The target was a galectin, one of a family of sugar-binding proteins, from a freshwater mussel of the family Unionidae. The site lay along an exposed strand near its C-terminus, together with a neighbouring stretch near its N-terminus.

Target sequence: MSRHKKPSVPFHKHLSLHGIDNIIIKGKVLHGGDRFNIWLQRGDGSDPEHVALVFDVRFSYGSDRNLIVCNDRKGGKWGSEERNANAFPFTYGEKFKMTIELHKDEYKIKVGEHHIKEFHHRMPVHDVDTLRVDGKVELEEVKIETILD

Starting design, a 68-residue minibinder: MKIKVVQEFRILKDGWPTARIKVYKDGELIVDRSIKKKDLKTNEIIFPDLGNLKVIIEDNDVKIEKLK

The binder's first strand paired with the target through backbone hydrogen bonds running from Glu140 to Leu148. Each step made substitutions in the best design so far and was kept only if it improved on it. All structures and effects on binding here were computed, not measured, and may be mistaken.

## Step 1: F9I

The binder's Phe9, in the first strand, packed on the target's Val142 and shared a backbone hydrogen bond with it. The prediction marked F9I as probably a far better binder, and it was carried forward.

Ile9 kept both contacts and added the target's Phe11 and Lys13. Nearby, the binder's Glu8 gained a salt bridge to the target's Lys143, and its Ile11 settled against Phe11 and Glu140. A compact, strand-favouring side chain probably let the two surfaces fit more closely.

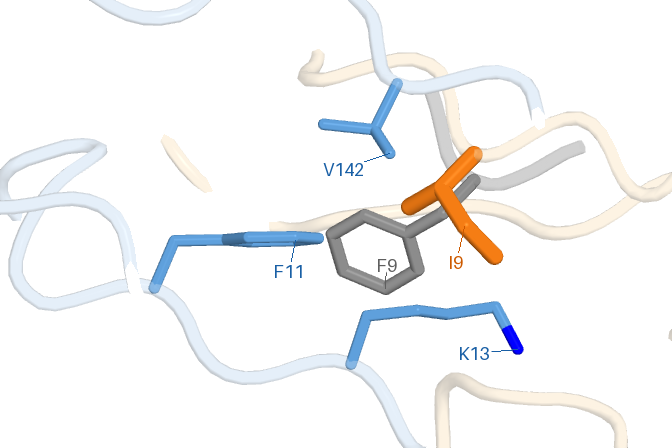
F9I beside the target's Phe11, Lys13 and Val142, with the old side chain gray, the new one orange and target residues blue. Only one of the repeated predictions is pictured each time, with dashes for its possible hydrogen bonds; the discussion ignores those that don't recur across predictions.

## Step 2: K2R, G15S, V62R

The binder's Lys2 rested on the target's Ile147, Gly15 grazed Lys6, Pro7 and Ser8, and Val62, in the sixth strand, brushed Lys13. With these substitutions, the modelled complex seemed more loosely bound, and they were dropped.

Arg2 added a salt bridge to the target's Asp149, and Arg62 hydrogen-bonded to Ile144 and Thr146. But Ser15 made no steady contact, the binder's Asp14 lost the target's Arg3 and Lys5, and Ile9 lost Phe11. Those losses may have outweighed the gains.

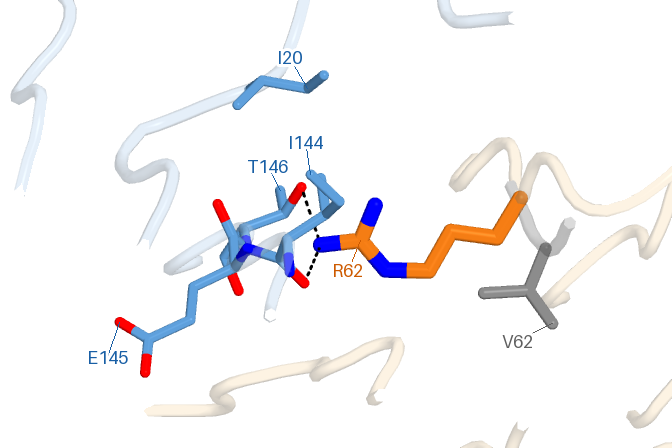
V62R near the target's Ile20, Ile144, Glu145 and Thr146, with the old binder laid onto the new pose.

## Step 3: V62L

The binder's Val62 had only a glancing contact with the target's Lys13. With V62L in place, the binder roughly matched the best design so far in predicted binding, so valine stayed.

Leu62 hydrogen-bonded to that lysine through its backbone, but the larger side chain found no new packing.

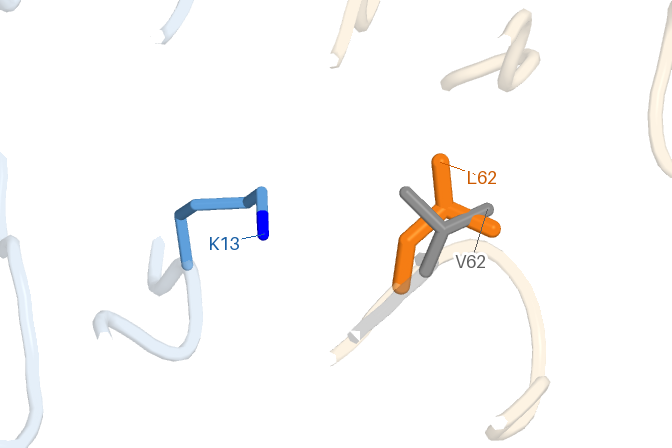
V62L with the target's Lys13.

## Step 4: M1D, K4V, D61F

The binder's Met1 skimmed the target's Asp149, Lys4 packed on Ile147, and Asp61 formed a salt bridge with Lys13. With all three replaced, the binder was expected to bind about equally well, and none was kept.

Asp1 remained peripheral, Val4 lay against the target's Glu145 and Ile147, and Phe61 traded the salt bridge for packing on His14. Gains and losses may have cancelled.

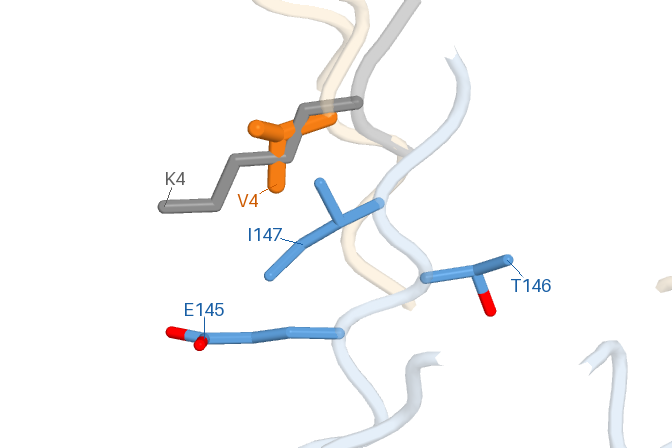
K4V with the target's Glu145, Thr146 and Ile147.

## Step 5: V6F

The binder's Val6 sat midway along the paired strand, against the target's Lys143 and Glu145. Swapping in V6F gave a far weaker predicted binder, which was discarded.

No reliable bound pose emerged. The ring may have been too bulky to lie between those long side chains while the backbones stayed paired.

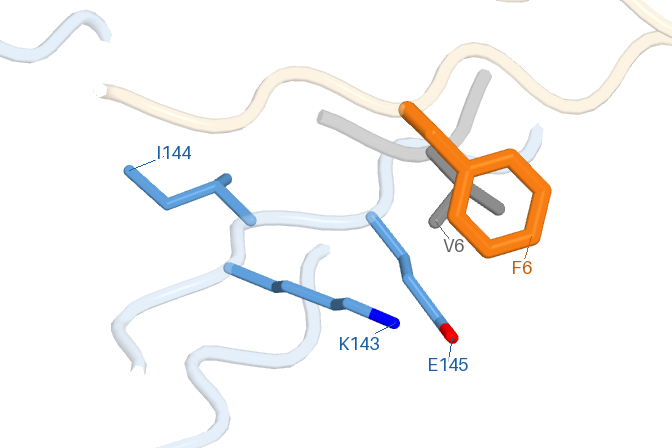
V6F with the target's Lys143, Ile144 and Glu145.

## Step 6: V6W

Tryptophan next replaced the same valine, the binder's contact with the target's Lys143 and Glu145. Taken alone, V6W looked likely in the model to bind far less tightly, and Val6 was retained.

Again the binder could not be placed with confidence. The two aromatics together suggested a need for something small or branched close to the backbone.

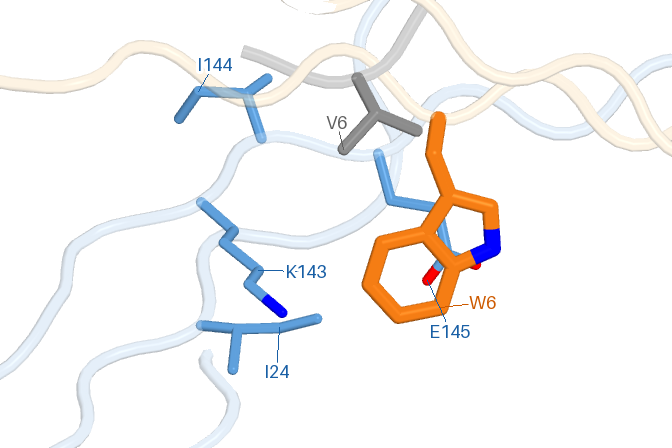
V6W with the target's Ile24, Lys143, Ile144 and Glu145.

## Step 7: I11M, G15D, K63M

The binder's Ile11 packed on the target's Ser8, Phe11, Leu139 and Glu140. Gly15 lightly touched Lys6 through Ser8, and Lys63 had no stable partner. The prediction rated this trio as probably a worse binder, so it was set aside.

Met11 preserved isoleucine's contacts, while Asp15 and Met63 hardly reached the target. The binder's Asp14, however, lost its hold on the target's Arg3, Lys5 and Lys6. As in step 2, replacing the flexible Gly15 may have disturbed the adjoining loop, though it was never changed alone.

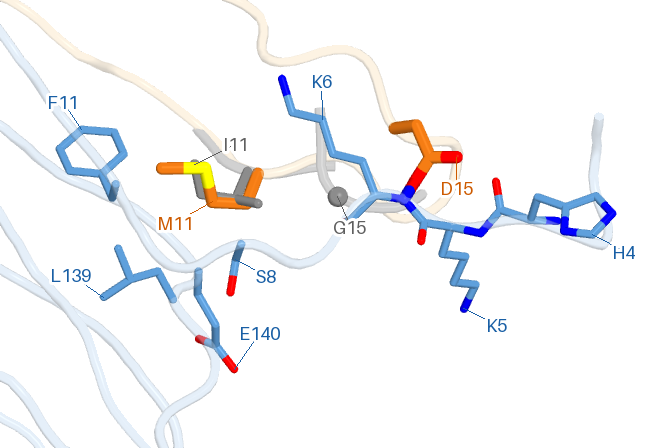
I11M and G15D with the target's His4, Lys5, Lys6, Ser8, Phe11, Leu139 and Glu140.

## Step 8: V5R

The binder's Val5 was hydrogen-bonded, backbone to backbone, with the target's Thr146. With V5R, the computed complex seemed much more loosely bound, and the substitution was rejected.

There was no trustworthy pose to inspect. Arginine can make the same backbone bond, so its length or charge probably did not suit this part of the paired strands.

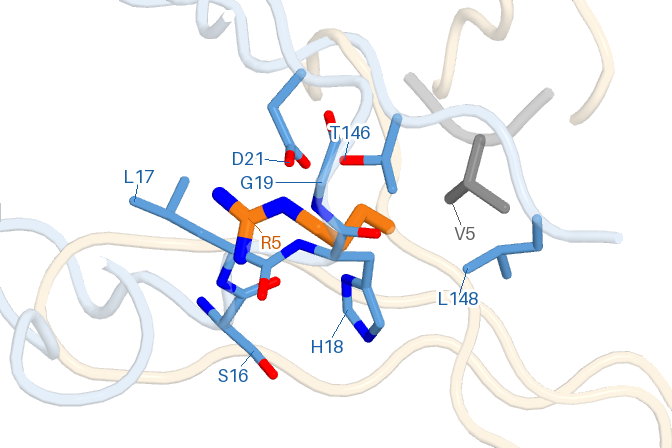
V5R laid onto the earlier design's pose, near the target's Ser16, Leu17, His18, Gly19, Asp21, Thr146 and Leu148.

## Step 9: K4T

The binder's Lys4 leaned on the target's Ile147. With K4T in place, predicted binding was on a par with the best design so far, and lysine remained.

Thr4 only grazed the target's Thr146 and Ile147, suggesting that the lysine's packing contributed little.

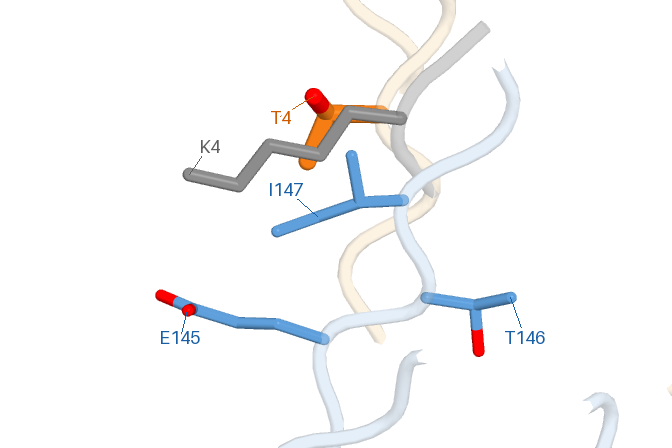
K4T with the target's Glu145, Thr146 and Ile147.

## Step 10: I3M, K4R, D14E

The binder's Ile3 paired with the backbone of the target's Leu148, and Lys4 touched Ile147. Asp14 made a salt bridge to Arg3, packed on Lys5 and paired with the backbone of Lys6. Once these were substituted, the binder was expected to bind worse, and the set was dropped.

Met3 packed on the target's Leu148 and Arg4 bridged to Glu145, but Glu14 kept only the backbone bond. The binder's Trp16 also lost a hydrogen bond to the target's His4, and Glu8 its bridge to Lys143. Glutamate's extra length may have misplaced the charge, although the substitutions were not separated.

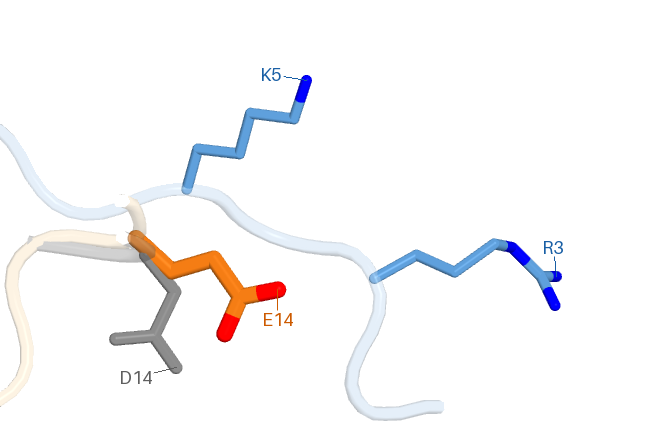
D14E with the target's Arg3 and Lys5.

## Step 11: E8I, A19T, D61N

The binder's Glu8 formed a salt bridge with the target's Lys143 while sitting near the like-charged Glu141. Ala19 had no steady contact, and Asp61 bridged to the target's Lys13. Swapping in all three gave a stronger predicted binder, which became the best design so far.

Ile8 packed on the target's Glu141 and Lys143, Asn61 hydrogen-bonded to Lys13, and Thr19 stayed clear of the interface. The binder's Leu50 and Ile64 gained packing on Asp149 and Leu148. Relieving repulsion and adding a strand-favouring residue may have been worth two salt bridges, but no single substitution could be credited.

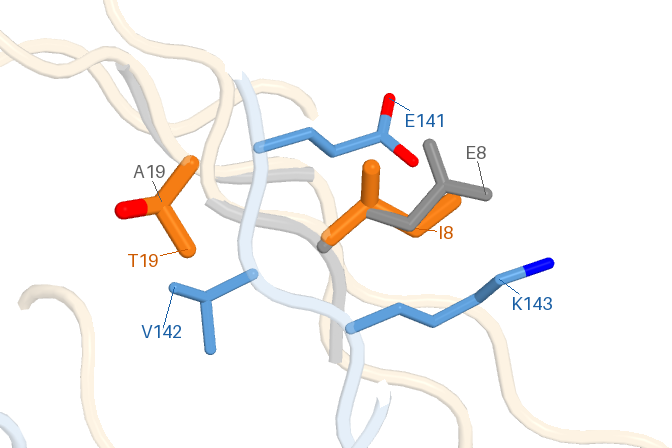
E8I and A19T, with the target's Glu141, Val142 and Lys143.

## Step 12: T18I, R33K, V62L

The binder's Thr18 and Arg33 made no lasting target contact, and Val62 now brushed the target's His14 and Ser16. The modelled variant looked likely to bind less tightly, and it was not kept.

None of the new side chains engaged the target steadily. The binder's Lys4 gained a salt bridge to the target's Glu145, but Arg10 lost Glu141, Leu50 lost Asp149 and Asn61 lost Lys13. The effect was probably indirect.

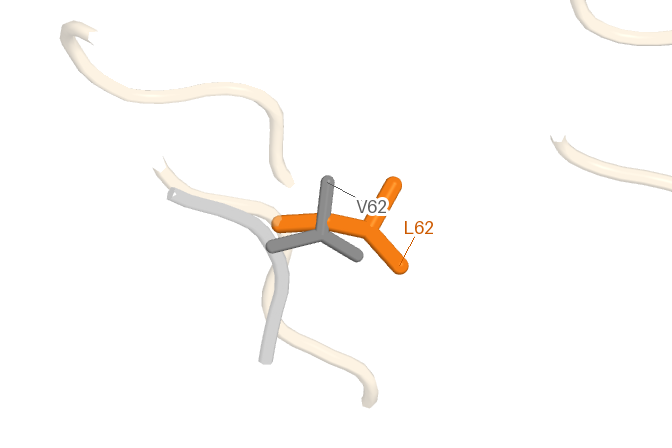
V62L, with no target residue close enough to be drawn.

## Step 13: I3P, R10K, I64V

The binder's Ile3 paired with and packed on the target's Leu148, Arg10 bridged to Glu141, and Ile64 lay against His18, Thr146 and Leu148. The prediction marked this combination as probably a far worse binder, and it was discarded.

No convincing pose was found. Proline lacks the backbone NH used in strand pairing, making I3P a natural suspect, though the two shortened side chains could also have contributed.

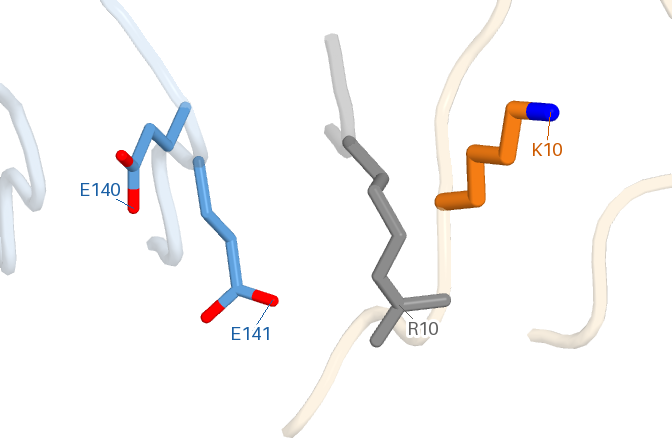
R10K laid onto the earlier design's pose, near the target's Glu140 and Glu141.

## Step 14: V62L

The binder's Val62, lightly touching the target's His14 and Ser16, was now changed alone. With V62L, the predicted complex seemed more loosely bound, so valine stayed.

Leu62 made no steady contact. The binder's Asn61 lost the target's Lys13, Leu50 lost Asp149 and Ile64 lost His18. Leucine had been neutral in step 3, so its cost apparently depended on the substitutions from step 11, perhaps through the neighbouring Asn61.

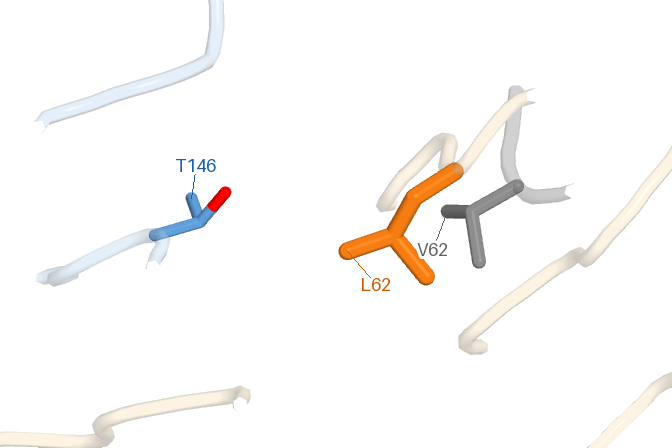
V62L with the target's Thr146.

## Step 15: L12Q

The binder's Leu12, at the end of the first strand, just reached the target's Arg3. With L12Q in place, the binder matched the best design so far in predicted binding and did not replace it.

Gln12 touched that arginine just as lightly, which suggested a tolerant position.

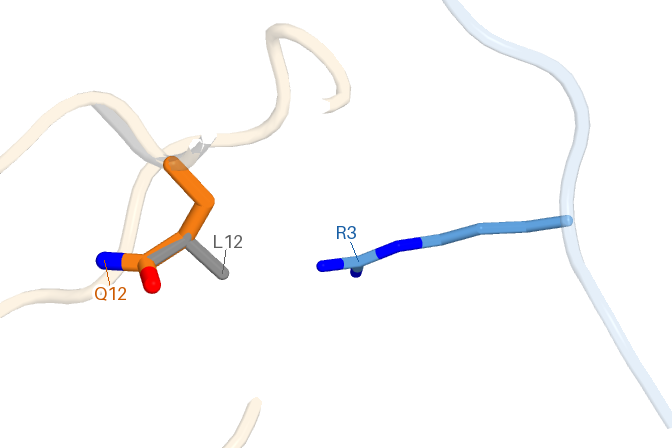
L12Q with the target's Arg3.

## Step 16: K2R

The binder's Lys2 packed on the target's Ile147. With K2R made, the binder was expected to bind about as well as before, and lysine was retained.

Arg2 kept the packing and added a salt bridge to the target's Asp149. An exposed charge pair between two chain ends probably offers little over contact with water.

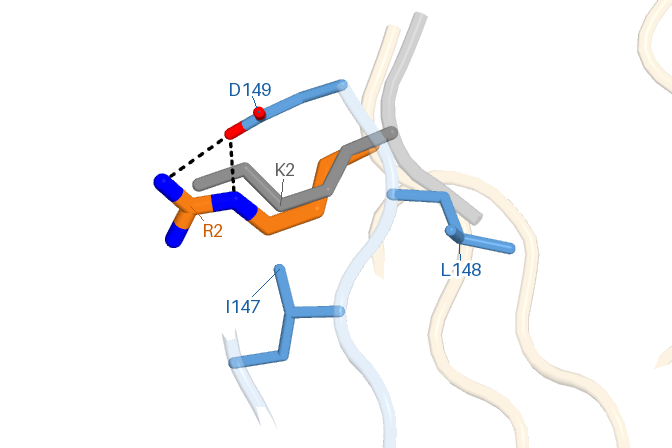
K2R with the target's Ile147, Leu148 and Asp149.

## The final design

The best design overall came from step 11 and carried E8I, F9I, A19T and D61N. It had a confidently modelled interface and was predicted to bind far better than the start.

Final sequence: MKIKVVQIIRILKDGWPTTRIKVYKDGELIVDRSIKKKDLKTNEIIFPDLGNLKVIIEDNNVKIEKLK

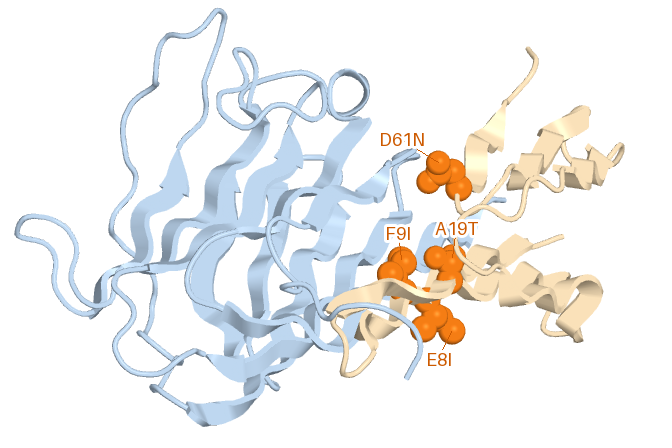
The whole final complex, with the target pale blue, the binder pale orange and side chains that differ from the start as orange spheres.

The predictions favoured a binder that paired an unbroken strand with the target's Glu140 to Leu148, using mostly compact, branched side chains. The clearest gain was isoleucine at binder position 9, against the target's Phe11, Lys13 and Val142. Valine suited positions 5 and 6, and the best design had isoleucine at 3, 8 and 11, with Ile64 covering the target's His18, Thr146 and Leu148.

Around that core, the favoured design set Asp14 and Trp16 against the target's basic N-terminal stretch, Arg10 against Glu141, and Gln7 and Asn61 against Lys13. Binder positions 2, 4 and 12 tolerated the single substitutions tried, and an extra salt bridge at the edge brought no predicted gain. The predictions argued against aromatics at position 6, arginine at 5 and, in the final background, leucine at 62. Less directly, they warned against proline in the paired strand and against disturbing Asp14 or Gly15.